A tyrosine stands out on this target, a broad aromatic ring held up on a loop beside a small, flat run of asparagine, glycine and alanine. The protein is the molybdopterin synthase sulfur carrier subunit from an Omnitrophica bacterium, and the binder is an antibody Fv, with heavy chain HC and light chain LC. Both the structures and the binding effects described here are calculated estimates, and only experiments could confirm them.

The target sequence: MMKTIRIQYFARLREDRGQSEEEWSTDCRSVKELYAQLQAAHGLSLAPASVRPAVNGAYTTWETELNDRDEVVFIPPVAGG
The starting antibody, our first template: VH: QVQLVQSGAELKKPGSSVKVSCKASGYTGTRYSINWVKQAPGQGLEWIGRILVEIGLTHYNQDFKDKATLTVDKSTNTAYMELSSLRSEDTAVYYCARNDPTGMPDWGQGTLVTVSS VL: DIQMTQSPSTLSASVGDRVTITCKASENVQSYLSWYQQKPGKAPKLLIYGASSLHTGVPSRFSGSGSGTDFTLTISSLQPDDFATYYCGQGKGIPVTFGQGTKVEVK

Computed backbone of the complex, before any changes:
């Protein structure tokens, strides 16, 4: 099922993408599949193992299923505070 | 011991505002979310919103988007909720609660906000 | 919004009874369902997360089951400390929503 996901990028991932946010239309089922799709499309440099996903403001697992209009954030390792 | 300690009870007049604090102690780092929950007298639980502390990202219940403003001060590990344009129906106990993958395991003691008309 | 409906709203029970409370979500929430206990004048206390996982320090007489839309909290042998109000809450969607509560009271 086609859905529109609101994505926010921080730190290295924002640099990789070249912008801080986007809306992304996809039929991906899980957060893991979404990240793989974005990685292929935009050349994101970080492997899933070094990134923590959050959906709608809550840290979650890579197996979380996506709903239409979910806000997904990928949080890379943060250097310093 | 991980604890959330909220500021004390408030007695407010209609039309004013209030800022409730929620200080986290015993935590290391900033990798959690703070939720705010309203419980009016004799009523159930109503989620107001949450703030992802590490990056300051907020999510609001649409019913509260013009009522509540969530912020965080990472240097003091303190979350804040400001309620504006107070009305009698805003009288409630307000809780903060830490969110992690296991749900909301830690709750503050609650802050009673009374709005007298 | 995902609506959470609890049954029953009030339940009278005696110490030693097996107590069952149900929670139905209006949409699939997977296993992002938690159960909370609340006593008068106190904050809610997490009992069960992920539909069936027992939170640290919670007695083993509490258990949770279900996934998707239908969830159950069971107290295998009710104790005096268990007279309280119970809430389910879903964390899958925005806004986070709770059931209306189930008051478990002395028969």

Residues are numbered sequentially along each chain. We change a few at a time, always on the current template.

The first design carries three mutations. HC Ser33Gln is in CDR-H1, where the serine hydrogen-bonds to the backbone of target Gly57. HC Ile55Val is in CDR-H2, where the isoleucine lies against target Phe10 and Ile75. LC Tyr32Leu is in CDR-L1, where the tyrosine contacts and hydrogen-bonds target Thr64. This design is predicted to bind more weakly, so the template stays. Its modelled pose is too uncertain to read new contacts from. One plausible factor is that leucine cannot replace tyrosine's hydrogen bond.

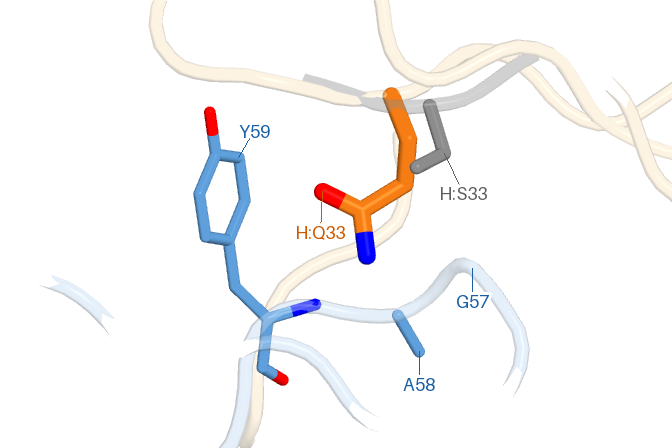
Close-up of HC Ser33Gln, with the old side chain gray, the new one orange, and the target's Gly57, Ala58 and Tyr59 blue. Dashes in these pictures mark polar contacts in a single prediction; only those that persist from model to model count as bonds in the text.

Next come HC Arg50Phe, LC Tyr32Ile and LC Lys92Tyr. HC Arg50, in CDR-H2, hydrogen-bonds to the backbone of target Asn56 and rests on Gly57 and Ala58. LC Tyr32 still serves Thr64, and LC Lys92, in CDR-L3, hydrogen-bonds to the backbone of target Glu65. Predicted binding is greatly reduced, and the template is kept. Again the pose is unreliable. Phenylalanine and isoleucine cannot make the side-chain hydrogen bonds they replace, which probably contributes.

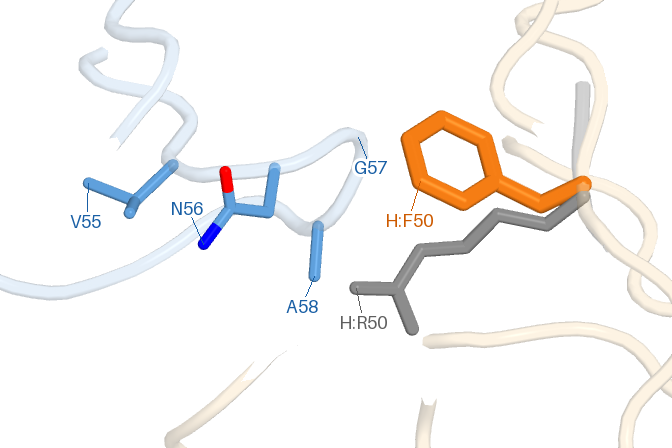
HC Arg50Phe laid onto the template's pose, near the target's Val55, Asn56, Gly57 and Ala58.

The third design combines HC Asn99Thr, LC Gln30Asn and LC Ile94Val. HC Asn99, in CDR-H3, only grazes target Ala58. LC Gln30, in CDR-L1, lies along Glu65 and hydrogen-bonds to its backbone, while LC Ile94, in CDR-L3, covers Asn56. In silico, the design underperforms the template, which remains in place. No trustworthy contacts emerge from the model. Asparagine is shorter than glutamine, so it may not reach Glu65 as well.

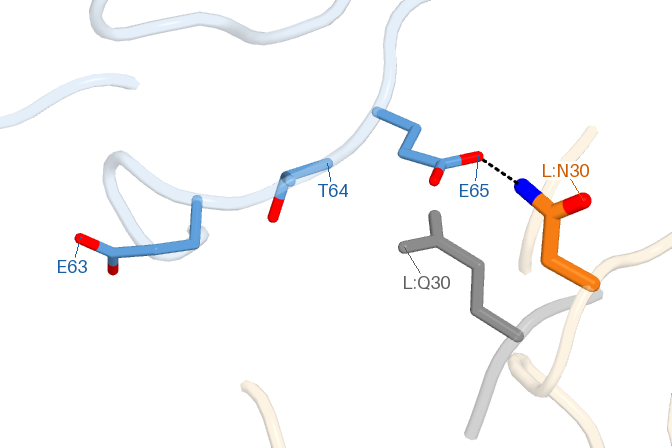
Close-up of LC Gln30Asn with the target's Glu63, Thr64 and Glu65.

Now two CDR-H2 mutations, HC Arg50Met and HC Ile55Leu. The arginine holds the backbone of Asn56 and covers Gly57 and Ala58, and the isoleucine sits on Phe10 and Ile75. Together they are predicted to weaken binding severely, and the template does not change. The new contacts cannot be placed with confidence. Methionine is long but lacks arginine's hydrogen-bonding groups, a likely part of the loss.

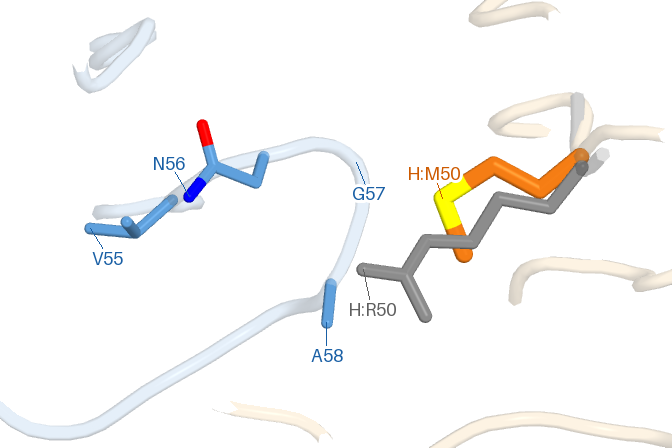
Close-up of HC Arg50Met with the target's Val55, Asn56, Gly57 and Ala58.

The next design pairs HC Asn99Ile with LC Gln30His. The asparagine makes slight contact with Ala58, and the glutamine reaches the backbone of Glu65. The pair is predicted to bind more weakly than the template, so neither mutation is carried forward. The predicted pose is again doubtful, and the contacts do not tell us which change matters more.

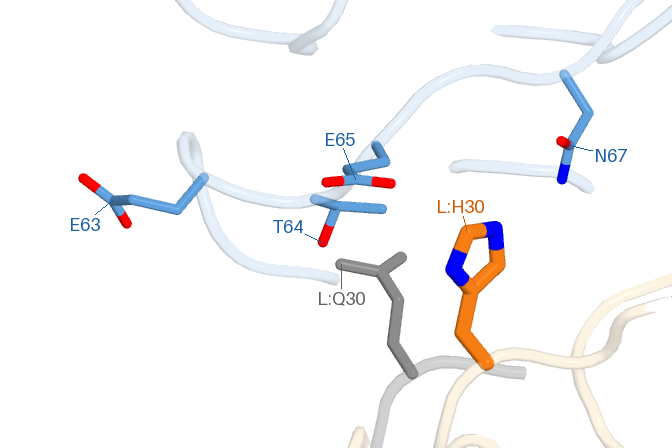
Close-up of LC Gln30His with the target's Glu63, Thr64, Glu65 and Asn67.

HC Tyr32Arg and HC Arg50Lys follow. Tyr32, in CDR-H1, just brushes target Tyr59, while Arg50 keeps its hydrogen bond to the Asn56 backbone. Predicted binding drops sharply, and we retain the template. The model gives no dependable contacts. Lysine keeps the positive charge but has fewer hydrogen-bonding groups than arginine, so charge alone may not be enough at HC 50.

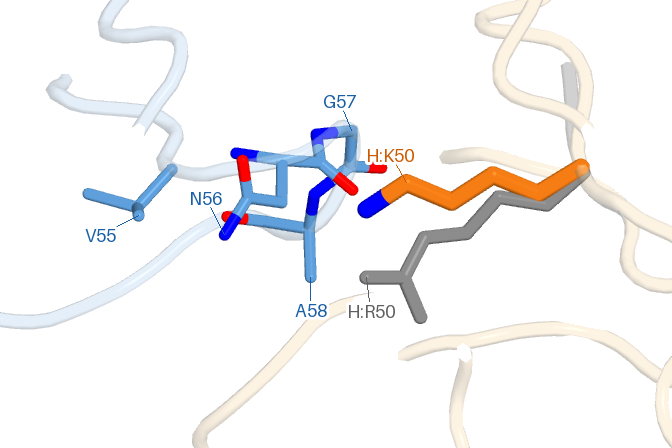
HC Arg50Lys laid onto the template's pose, near the target's Val55, Asn56, Gly57 and Ala58.

Three heavy-chain positions change in the next design: HC Arg31Met, HC Leu52Thr and HC His59Ala. Arg31, in CDR-H1, lies on target Arg52 and Tyr59, with its positive charge uncomfortably near that of Arg52. Leu52, in CDR-H2, covers Tyr59. His59, also in CDR-H2, touches Asn56 and Gly57 and hydrogen-bonds to Glu71. The combination is predicted to bind far more weakly, leaving the template as it was. With no reliable pose, we can only infer that trimming His59 to alanine and Leu52 to threonine sacrifices useful contact. Any benefit from removing the like charge does not show.

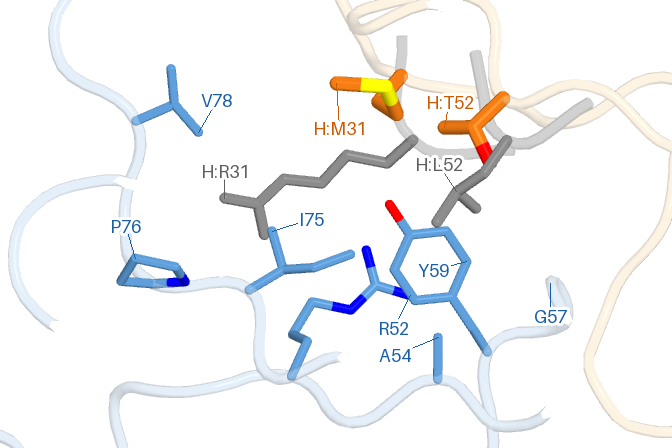
HC Arg31Met and HC Leu52Thr laid onto the template's pose, near target residues including Arg52, Tyr59 and Ile75.

On the light chain, the next design carries LC Gln30His and LC Lys92Glu. Both original residues hydrogen-bond to the backbone of Glu65. In silico, it underperforms by a wide margin, and the template holds. The pose is not dependable, but glutamate brings a negative charge to a region containing Glu65 and Asp70, so repulsion is a reasonable suspicion.

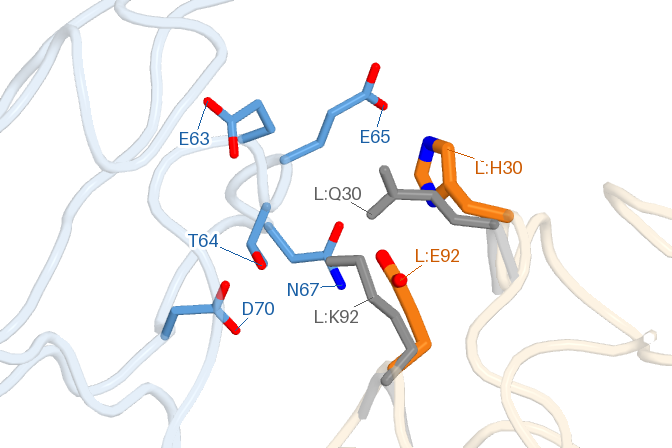
LC Lys92Glu and LC Gln30His laid onto the template's pose, near the target's Glu63, Thr64, Glu65, Asn67 and Asp70.

Another triple design has HC Ile55Thr, HC Asn99Pro and LC Gln30Tyr. Ile55 sits on Phe10 and Ile75, Asn99 skims Ala58, and LC Gln30 holds the Glu65 backbone. Predicted binding is much reduced, so the template survives. The model cannot settle on new contacts. Threonine is more polar than isoleucine, which may suit the greasy Phe10 and Ile75 poorly.

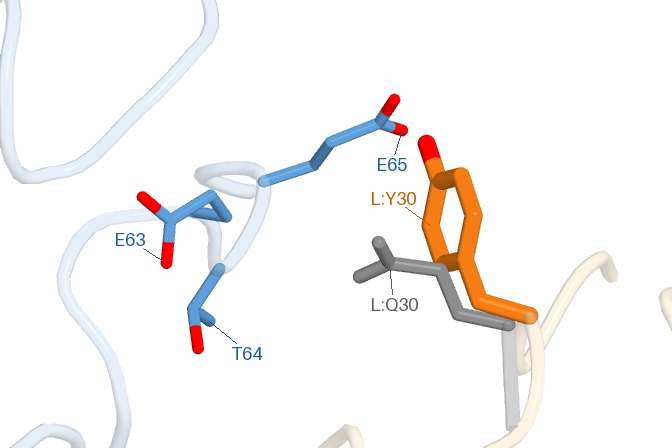
LC Gln30Tyr laid onto the template's pose, near the target's Glu63, Thr64 and Glu65.

HC Ile55Val returns here, with HC Asn99Gln and HC Pro101Glu. Ile55 still contacts Phe10 and Ile75, Asn99 has its light touch on Ala58, and Pro101, in CDR-H3, has a similarly light one on Tyr59. This design is predicted to strengthen binding, and it becomes the new template. Val55 keeps both greasy contacts, Gln99 now rests properly on Ala58, and Glu101 lies against Tyr59. The longer side chains in CDR-H3 may supply the gain, though the three mutations are not separated.

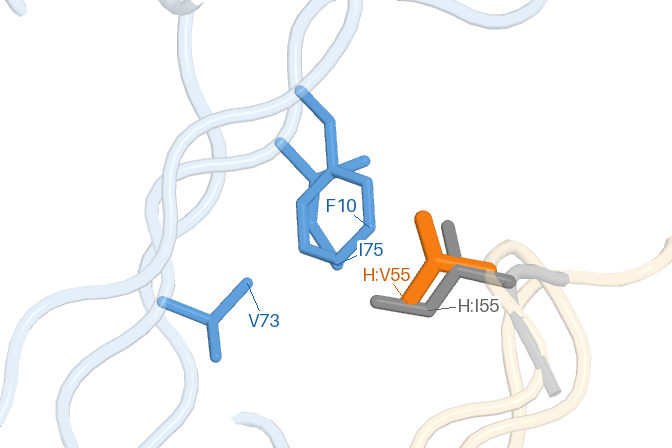
Close-up of HC Ile55Val with the target's Phe10, Val73 and Ile75.

On this template we try HC Arg31Glu, HC Arg50Ser and HC Gln99Phe. Arg31 sits near the like-charged Arg52 and touches Tyr59, Arg50 holds the Asn56 backbone, and Gln99 covers Ala58. The design is predicted to bind far more weakly, and the template is unchanged. This time the contacts are readable. Glu31 forms a salt bridge with Arg52, and Phe99 still covers Ala58, but Ser50 merely skims Gly57. Losing arginine's reach and hydrogen bond at position 50 is the likeliest cost, outweighing the new salt bridge.

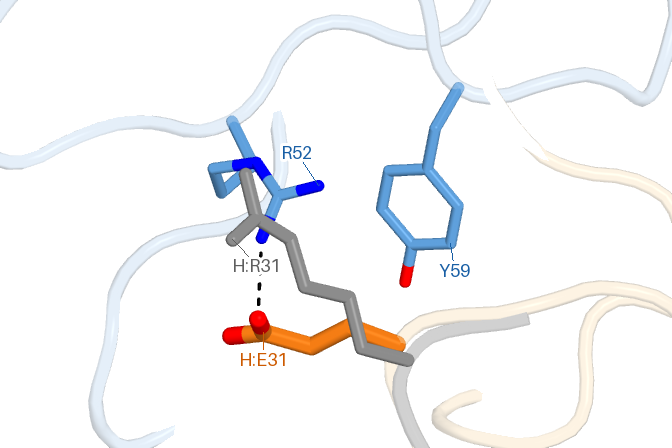
Close-up of HC Arg31Glu with the target's Arg52 and Tyr59.

Turning to CDR-L3, we have LC Lys92Val and LC Gly93Arg. In this template Lys92 has only a marginal contact with target Asn67, and Gly93 has no steady contact at all. Predicted binding is essentially unchanged, so the template stays. Val92 makes a hydrogen bond to Asn56 through its own backbone, and Arg93 lies against Asn67. Those contacts look favorable, yet they bring no predicted gain, and the model does not show why.

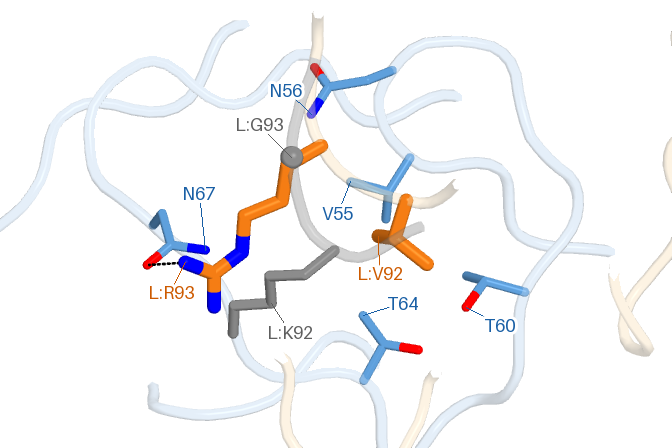
LC Lys92Val and LC Gly93Arg, with the old binder laid onto the new pose, near the target's Val55, Asn56, Thr60, Thr64 and Asn67.

Back in CDR-H2, the next design carries HC Val55His and HC His59Arg. Val55 covers Phe10 and Ile75, while His59 contacts Asn56 and hydrogen-bonds to Glu71. The pair is predicted to weaken binding severely, and the template is retained. The pose is too unsure to interpret. Histidine is more polar than valine, so it may be a poor neighbor for Phe10 and Ile75.

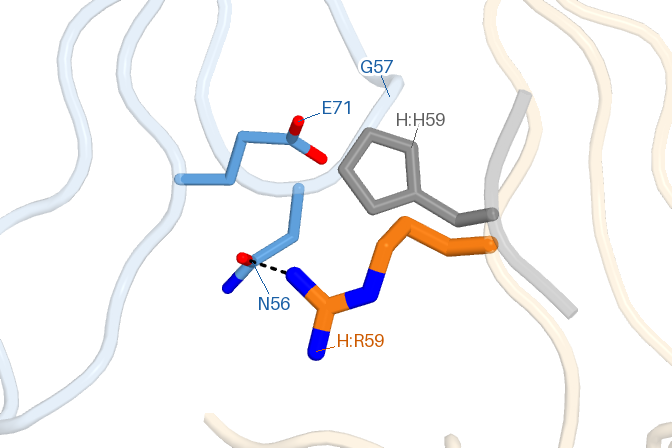
Close-up of HC His59Arg with the target's Asn56, Gly57 and Glu71.

LC Lys92Arg and LC Ile94Leu come next. Lys92 still makes only that marginal contact with Asn67, and Ile94 covers Asn56. The design outperforms the template in silico and replaces it. Arg92 now lies on Asn67, forms a salt bridge with Asp70 and hydrogen-bonds to the backbone of Glu65, while its own backbone hydrogen-bonds to Asn56. Leu94 keeps its place on Asn56. The new opposite-charge pairing with Asp70 is the likely driver, although leucine's share is untested.

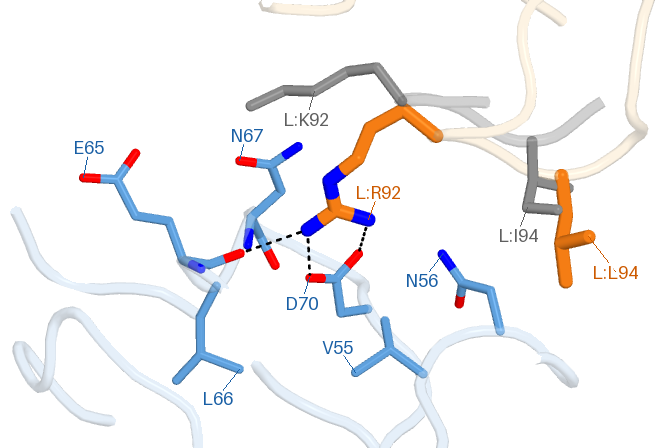
Close-up of LC Lys92Arg and LC Ile94Leu with target residues including Asn56, Glu65, Asn67 and Asp70.

HC Arg31Glu now comes back, paired with HC His59Tyr. Arg31 lies on the like-charged Arg52, and His59 touches Asn56 and Glu71, with a hydrogen bond to the latter. Predicted binding is improved, and the template is updated. Glu31 makes its salt bridge with Arg52 and also contacts Tyr59. Tyr59 of HC gives up the hydrogen bond but spreads over Asn56, Gly57 and Glu71. Replacing a like charge with an opposite one probably helps, but the two mutations are not tested apart.

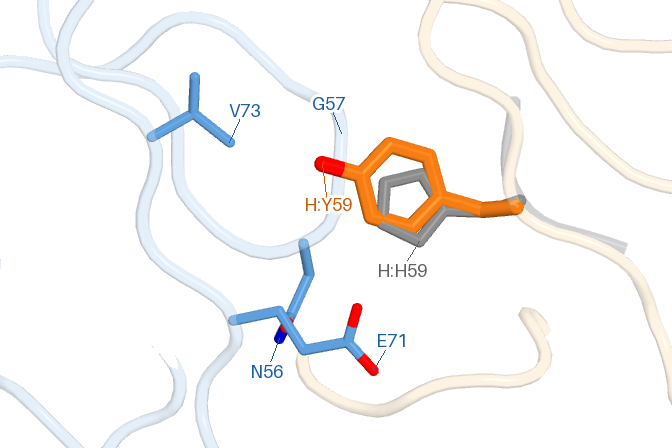
Close-up of HC His59Tyr with the target's Asn56, Gly57, Glu71 and Val73.

This last template is the best design overall, predicted to bind far more tightly than the starting antibody. It carries HC Arg31Glu, Ile55Val, His59Tyr, Asn99Gln and Pro101Glu, plus LC Lys92Arg and Ile94Leu.

The best design: VH: QVQLVQSGAELKKPGSSVKVSCKASGYTGTEYSINWVKQAPGQGLEWIGRILVEVGLTYYNQDFKDKATLTVDKSTNTAYMELSSLRSEDTAVYYCARQDETGMPDWGQGTLVTVSS VL: DIQMTQSPSTLSASVGDRVTITCKASENVQSYLSWYQQKPGKAPKLLIYGASSLHTGVPSRFSGSGSGTDFTLTISSLQPDDFATYYCGQGRGLPVTFGQGTKVEVK

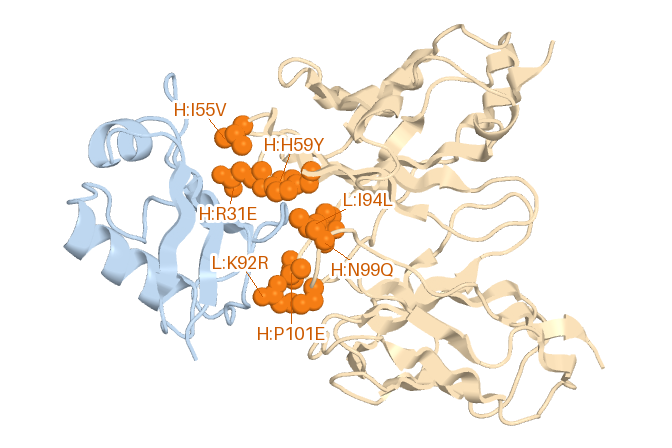
The whole complex, with the target pale blue, the binder pale orange, and side chains that differ from the start shown as orange spheres.

So what do the predictions favor against this target? At HC 50, keep arginine for the Asn56 backbone and Gly57; phenylalanine, methionine, lysine and serine all appear in much weaker designs, though never alone. At HC 31, glutamate suits Arg52, provided the rest of the interface is intact. HC 55 wants a compact greasy side chain for Phe10 and Ile75. Valine appears in both a weaker and a stronger design, so its partners matter, while threonine and histidine appear only in much weaker ones.

At HC 59, a broad tyrosine looks suitable over Asn56, Gly57 and Glu71, while alanine and arginine are doubtful. HC 99 seems to favor glutamine against Ala58. On the light chain, arginine at 92 can engage Asp70 and Glu65, and glutamate there is best avoided. Leucine at 94 covers Asn56 well. Keep glutamine at LC 30 and tyrosine at LC 32, since every design replacing either is predicted to be weaker, always with other changes alongside. In short, this target favors opposite charges at its edges, greasy contact at Phe10 and Ile75, and preserved hydrogen bonds to the loop around Asn56 and Gly57.